Side-chain substitutions in an antibody Fv modelled against a Fodinibius OmpH protein

The target, an OmpH family outer membrane protein from Fodinibius, has the sequence: MFKKLFSSTLVFLFVISATAFAQPKIGYMNTQEVISNVPERSDIQEELNSFIQQKRQELEQQTAAFQDSVAEYQQNKSALSEQEAADAENRLSQMQSSMQQFRQAIQQQIQRRRTELLQPLYNRMNEAIASVAEEKNLDFVLNEATNSGEKLVYYSAKQKLDITDEVLEQMKATSAKN

The starting antibody Fv has the sequence: VH: QVQLQESGPGLVKPSETLSLTCTVSGGDDEDELNEEGWIRQPPGKGLEWIGSILLRKFRGYNPSLKSRVTISVDTSKNQFSLKMNSMTAADTAVYYCARDDGDAGELSSPLLGFTFYYWGQGTLVTVSS VL: QSALTQPPSVSGAPGQRVAISCTGSSARIGKGKAVHWYQQLPRTAPKLLIYGNEPRPSGVPDRFSGSQSGTSASLVITGLQPEDEADYFCQSYDISGQEGVFGTGTKVTVL

Predicted structure:
Amino acid sequence: MFKKLFSSTLVFLFVISATAFAQPKIGYMNTQEVISNVPERSDIQEELNSFIQQKRQELEQQTAAFQDSVAEYQQNKSALSEQEAADAENRLSQMQSSMQQFRQAIQQQIQRRRTELLQPLYNRMNEAIASVAEEKNLDFVLNEATNSGEKLVYYSAKQKLDITDEVLEQMKATSAKN
Amino acid sequence: QVQLQESGPGLVKPSETLSLTCTVSGGDDEDELNEEGWIRQPPGKGLEWIGSILLRKFRGYNPSLKSRVTISVDTSKNQFSLKMNSMTAADTAVYYCARDDGDAGELSSPLLGFTFYYWGQGTLVTVSS
Amino acid sequence: QSALTQPPSVSGAPGQRVAISCTGSSARIGKGKAVHWYQQLPRTAPKLLIYGNEPRPSGVPDRFSGSQSGTSASLVITGLQPEDEADYFCQSYDISGQEGVFGTGTKVTVL
């Protein structure tokens, strides 16, 4: 009777000990802090700003042309027949729709350019995250907040699991090799 | 997470100039491609468009207010402002700043230049001696 | 100058369908001029509900629908809920795109 009870207790203790060694280690970081502080961020921002200014100039030209057409119509409206005024208003409505479509297309071009300029930086950050996580034996790394600033990690008792600075320093080191 | 915040006096004396400022936060570098505007609402009444600015250059004003309204932009502070001269009791209202959704992240939205997607909370301006 | 005309009020019981009209001149509605709709809950800022006649911004329930025909636009609320009790405004711009025009507003009452 005692041997059976002792055997069951020993097996139970062994199972508990095995599960304790399998607990995951979870790191966390602020990806936006890393991206904002890498050395090449300012050069990327300058190139993006230059592209945006070029697209702004294209929009200004189209907006000014539309406003000129509206002003011409308003000056001439009293001399137009009812049908001529309706035709002119239809043309202005088509120009307005085209201007709206042009502005939307430019926004898509700017979005695409931003993605092109930032993608290599995100790729390098992902590699740095994996390297730091392996060095620290982490099983997972969570982003502390979304890109919009919404908090995802509300509490951690272990400050050493914040790898933000290590990831940034590793990215600075790989940037210098190029 | 674009947010707009009105600031300015809540009380203005008759004949004085109202000056309100809207601060935009959470935006990005293409914010200058948007339409930004001012709308007011007298207590218990409907919405009235005051004016807008497009591309930080092309201004439009409500014809009934045009002679006394100016909209301006301070790009260094990410702000746009309303000045309205010669205030009267009829100008007592809640004043809202608003902006369209030209953010490339919302490409499914054809809101460029004509629709107010983001709104401030509004600020009550009372014109009283 | 000319406002977009809306009925001053409409009402319905929970679960019912209500429709709000927005009428204007050909300078304000139709022929490429889109109509937008805003919901204003008591003591809050307006919220964009429908844009470009029909599309809904993310987070707006599909019980709200917009349409446009001729010089008239319509907002329909199906499955009316108590929280839909609010003021509703249509909006357009004139042909220049520089003059915003709001409708006269409609109060929706849930019985």

The site is almost entirely helical and lies mainly along target Q45 to K77 and E89 to R114. It is rich in glutamine and includes R56, R103 and R114. Numbering is sequential along each chain; binder residues are marked heavy or light, and all others belong to the target. Every structure and effect on binding described here is computed rather than measured. Each mutant is compared with the parent sequence, the best design up to that point.

The first mutant carries heavy L112T in CDR-H3, where the leucine has a backbone hydrogen bond with target R103. It is predicted to bind more tightly and becomes the parent sequence. The threonine hydrogen-bonds to target Q104, which also gains a backbone bond with heavy S109, suggesting that a small polar residue suits this glutamine-lined surface.

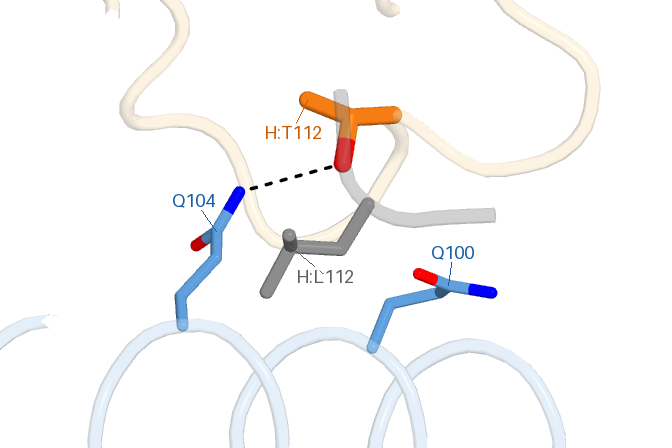
Heavy L112T near target Q100 and Q104, with the old binder laid onto the new pose (old side chain gray, new orange, target residues blue). The close-ups each come from a single predicted structure, whose polar contacts are dashed; a bond that most other predictions lack is treated as absent in the text.

Heavy D28Y, L33Q and G113S are combined with light K33H. In the parent, heavy D28 and G113 graze target R114 and Q100 respectively, heavy L33 rests against R56, L59 and Q107, and light K33 meets S93. The calculation strongly disfavors this mutant. The Fv adopts another pose, with new hydrogen bonds to target Q100 and Q107 but little contact from heavy Q33. Lost leucine packing may contribute, though it is not isolated here.

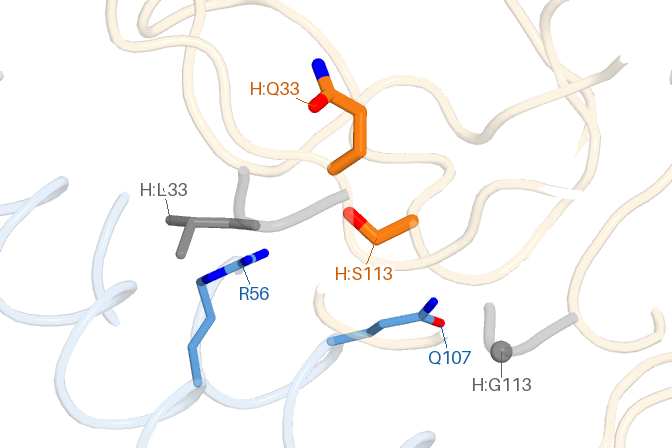
Heavy L33Q and G113S with target R56 and Q107, the old binder laid onto the new pose.

Heavy L33F alone enlarges that CDR-H1 leucine, which besides its packing has a backbone hydrogen bond with target R103. Affinity is expected to fall sharply. The ring reaches target I52, I106 and I110, but the pose shifts, parting heavy D29 from Q45 and heavy E30 from I110 and R114. The bulk probably displaces the neighboring acidic residues from their partners.

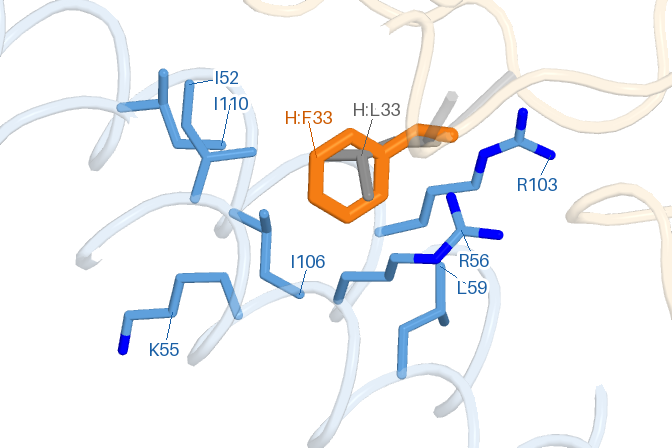
Heavy L33F among target I52, R56, L59, I106 and I110.

Heavy F58Y adds a hydroxyl to a CDR-H2 ring lying across target E60, T63, A64 and Q67. This mutant underperforms by a wide margin in silico. The tyrosine retains only T63, so in this background the hydroxyl appears to disturb how the ring sits on the helix.

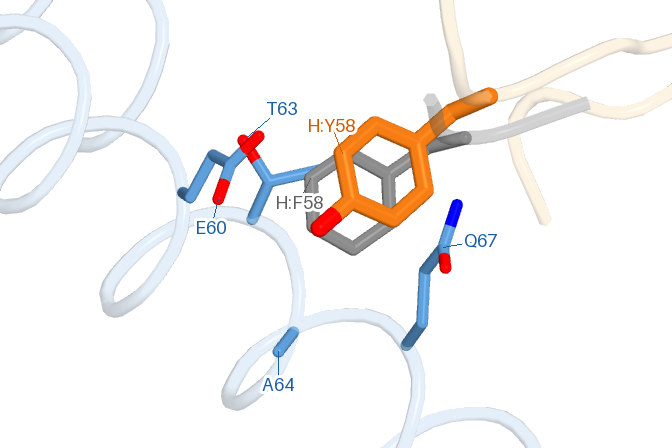
Heavy F58Y beside target E60, T63, A64 and Q67.

Heavy F58T removes the same ring, alongside heavy D103L and P110Q and light S26H. Heavy D103 brushes target Q107 and Q111, heavy P110 leans on Q101, and light S26 has no lasting contact. Much weaker binding is predicted. The complex cannot be placed reliably, so contacts offer no explanation.

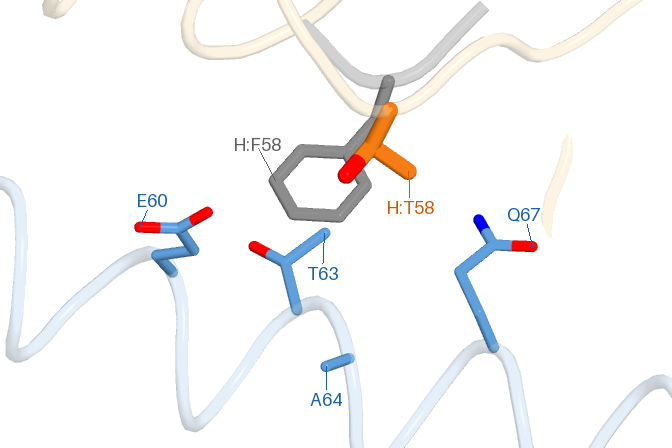
Heavy F58T with target E60, T63, A64 and Q67.

Another mutant joins heavy D29Y, N34Y and G102T to light Q98Y. Heavy D29 hydrogen-bonds to target Q45, heavy N34 and G102 lie at the edge of Q107, and light Q98 rests on V70 and Q74. The set is expected to hurt considerably. In a changed pose, light Y98 meets target T63 and Q67, while neither new heavy tyrosine finds a steady partner. CDR-H1 may accommodate large rings poorly.

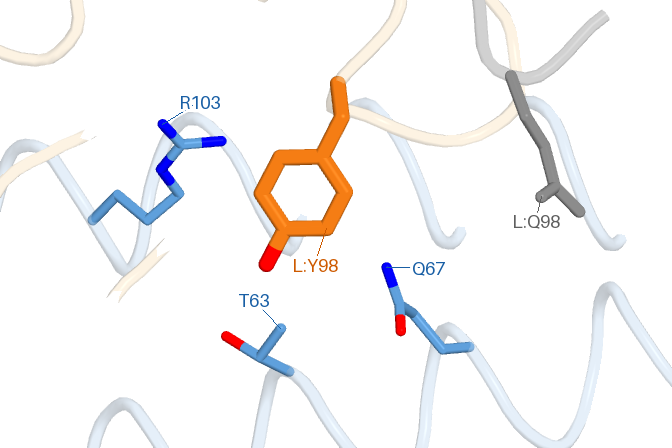
Light Q98Y with target T63, Q67 and R103, the old binder laid onto the new pose.

Heavy F58Y is next combined with heavy R59T, G102L and G105L. Heavy F58 covers the patch around target T63, heavy G102 grazes Q107, and the other two make no stable contact. This mutant outperforms the parent sequence in silico, and all four substitutions are carried forward. Heavy L102 lies against target Q100, R103 and Q104, and both new leucines form backbone hydrogen bonds with Q104. Heavy Y58 touches target E60 and T63, heavy T59 stays free of the target, and heavy D28 gains a salt bridge to R114. Since the tyrosine alone is disfavored, the CDR-H3 leucines are plausible contributors, adding surface and restricting a flexible loop, but neither is tested separately.

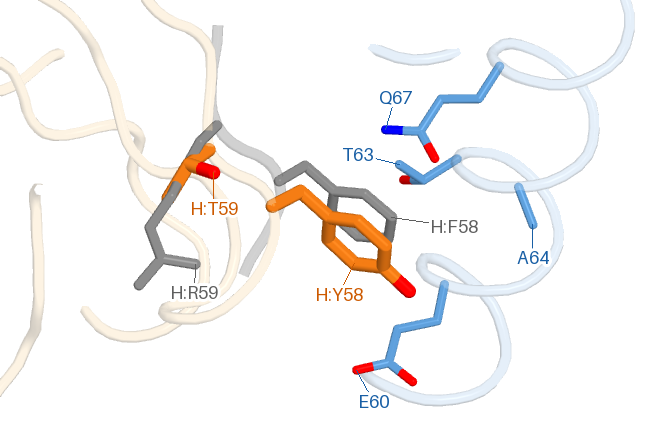
Heavy F58Y and R59T with target E60, T63, A64 and Q67.

Heavy N34L, D103N, L107Y and S108L follow. The first three original residues hydrogen-bond to the row of target glutamines Q101, Q107, Q108 and Q111, the leucine by a backbone bond, while the serine skims Q101. The mutant is predicted to bind far more weakly. It docks differently, with heavy N103 on target I52 and heavy Y107 loosely near R114, N147 and S148. Those hydrogen bonds may have kept the loops aligned with the helix.

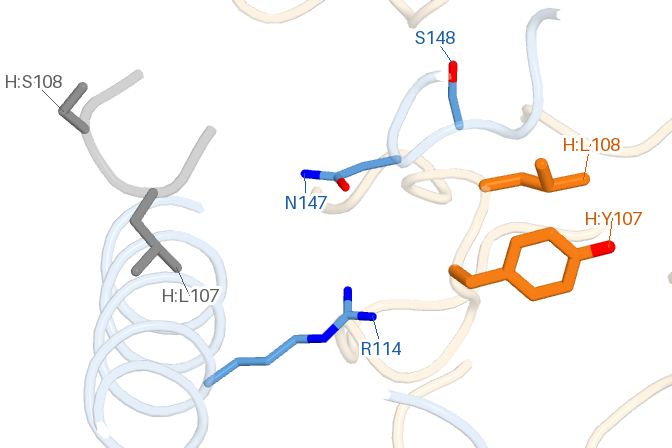
Heavy L107Y and S108L with target R114, N147 and S148, the old binder laid onto the new pose.

Heavy D29Q, L54Y, L55E and S108Q are made together. Heavy D29 now pairs with target R114 and touches Q45, L48 and I52; heavy L54 rests on R103, heavy L55 on L59 and E60, and heavy S108 skims Q101. A large loss of affinity is expected. Heavy Y54 and E55 gain hydrogen bonds to target Q67 and T63, but both new glutamines are disengaged and heavy E30 loses Q107 and Q111. The new CDR-H2 bonds seemingly cannot offset a loosened CDR-H1.

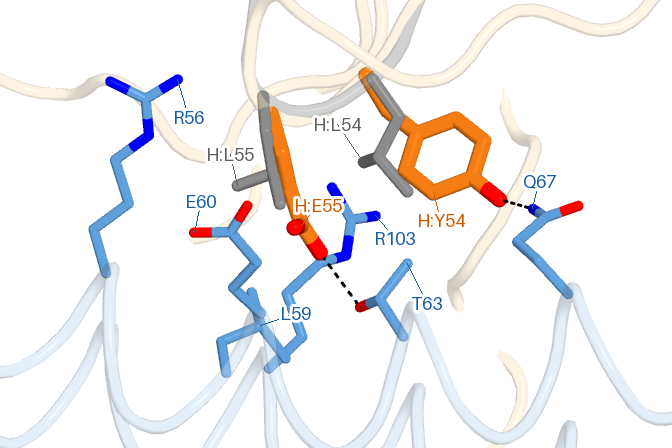
Heavy L55E and L54Y with target R56, L59, E60, T63, Q67 and R103.

Heavy N34Q lengthens an amide side chain that hydrogen-bonds to target Q107. Predicted binding is essentially unchanged, and the parent sequence is retained. Glutamine keeps the bond, suggesting that either amide serves, although heavy D28 loses packing against R114 and heavy D103 its bond to Q108.

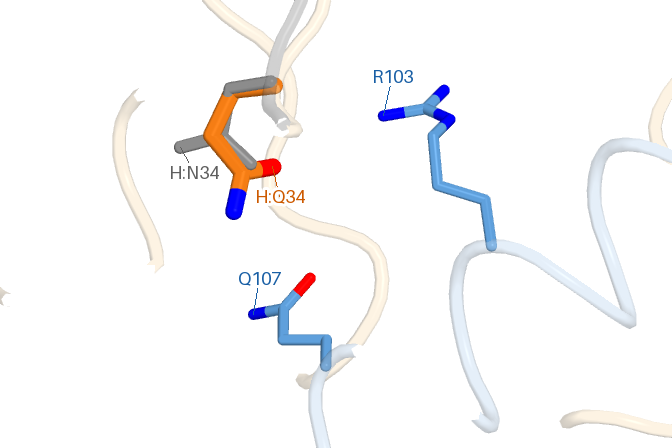
Heavy N34Q beside target R103 and Q107.

Heavy E35R, Y58F and S108T accompany light G32R. Heavy Y58 sits on target E60 and T63, while the others have only marginal contacts: heavy E35 with R103, heavy S108 with Q101, and light G32 around S93. The calculation shows no clear preference, so the parent stays. The phenylalanine regains target A64 and Q67, and light R32 hydrogen-bonds to N90 and S93, but heavy R35 brings positive charge close to R103. Gains and repulsion may cancel.

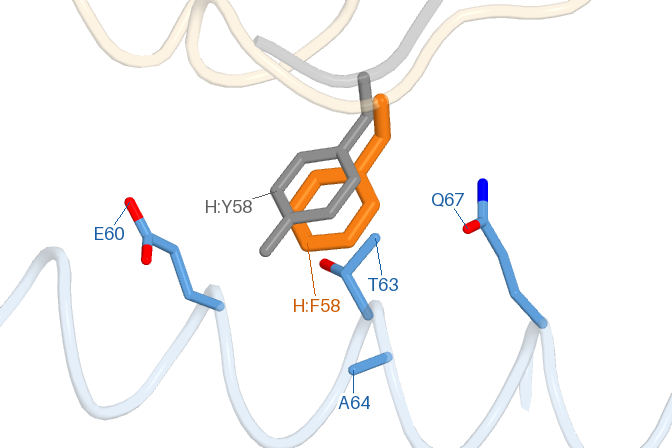
Heavy Y58F against target E60, T63, A64 and Q67.

Heavy L55Q and L102T are paired with light K33H and S96D. The leucines lie around target L59 and R103 respectively, light K33 forms a salt bridge with E89, and light S96 contacts Y73, Q74 and K77. This combination falls far short of the parent in silico. No dependable pose emerges, so lost leucine packing and charge pairing remain only possible causes.

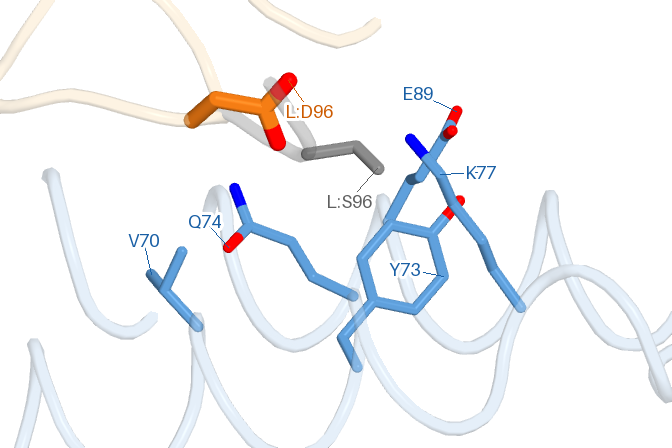
Light S96D with target V70, Y73, Q74, K77 and E89.

Heavy L33Q, D103R and T112I come with light Y93F. Heavy L33 sits against target R56, I106 and Q107, heavy D103 bonds to Q108 and Q111, heavy T112 touches S93, and light Y93 just reaches Q96. These substitutions are expected to reduce affinity greatly. Heavy Q33 keeps the backbone bond with target R103 but leaves R56 and I106, heavy E32 loses I52 and Q53, and the new arginine approaches target R114. Repulsion and poorer CDR-H1 packing are both plausible causes.

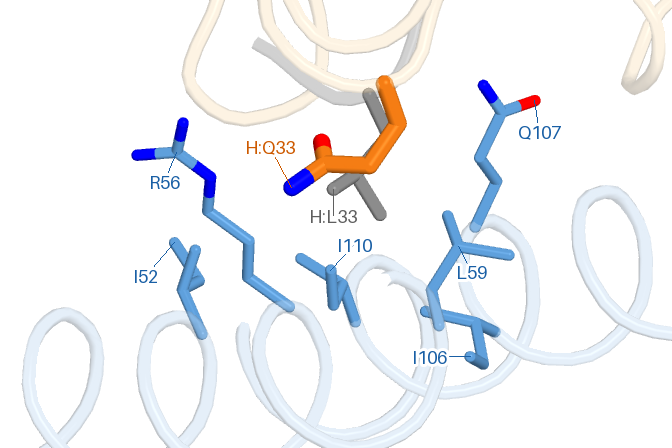
Heavy L33Q among target I52, R56, L59, I106, Q107 and I110.

Heavy E32P, L102K and L107Y are introduced with light S96N. Heavy E32 forms a salt bridge with target R56 and a hydrogen bond with Q53, both leucines lean on Q104, and light S96 bonds to Q74 and K77. The mutant is heavily disfavored by the calculation. Its placement is too uncertain to read contacts from, though removing an acid and adding a lysine near target arginines could both be costly.

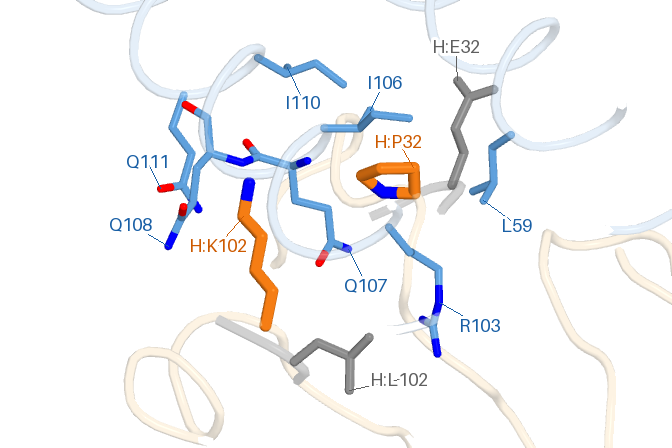
Heavy L102K and E32P laid onto the parent's pose, with target L59, R103, I106, Q107 and Q111.

The best design overall carries heavy F58Y, R59T, G102L, G105L and L112T. It is predicted to bind much more tightly than the starting Fv, and its interface is modelled with moderate confidence.

Its sequence is: VH: QVQLQESGPGLVKPSETLSLTCTVSGGDDEDELNEEGWIRQPPGKGLEWIGSILLRKYTGYNPSLKSRVTISVDTSKNQFSLKMNSMTAADTAVYYCARDDLDALELSSPLTGFTFYYWGQGTLVTVSS VL: QSALTQPPSVSGAPGQRVAISCTGSSARIGKGKAVHWYQQLPRTAPKLLIYGNEPRPSGVPDRFSGSQSGTSASLVITGLQPEDEADYFCQSYDISGQEGVFGTGTKVTVL

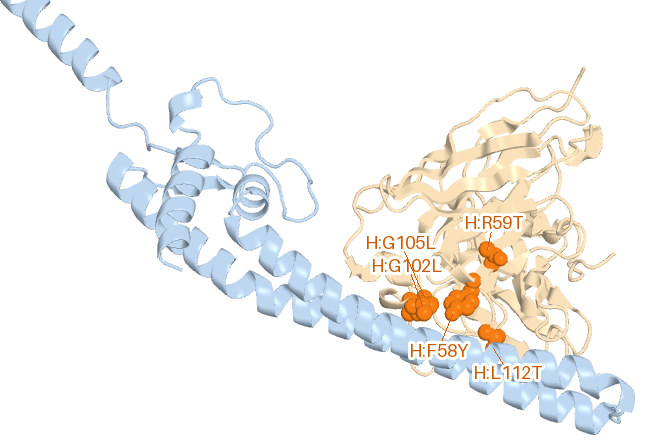
The whole final complex, with the target pale blue, the binder pale orange and the side chains that differ from the start as orange spheres.

The predictions favor a binder that meets the target's arginines with acids: heavy D28, D29 and E30 at R114, heavy E32 at R56, and heavy D100 at R103. They favor leucine against the helices at heavy 33, 54, 55 and 102, and a CDR-H3 that hydrogen-bonds along the glutamines from target Q96 to Q111, largely through backbone bonds. Threonine is preferred to leucine at heavy 112, either amide serves at heavy 34, and heavy 58 suits an aromatic ring, with tyrosine's acceptability depending on the accompanying substitutions. Light K33, I95 and S96 supply a salt bridge, nonpolar packing and hydrogen bonds near target E89, L92 and K77 respectively. The calculations argue against extra bulk at heavy 33 and, less certainly because these substitutions come in groups, against making the contacting leucines polar, removing the CDR-H1 acids or placing positive charge near target R114.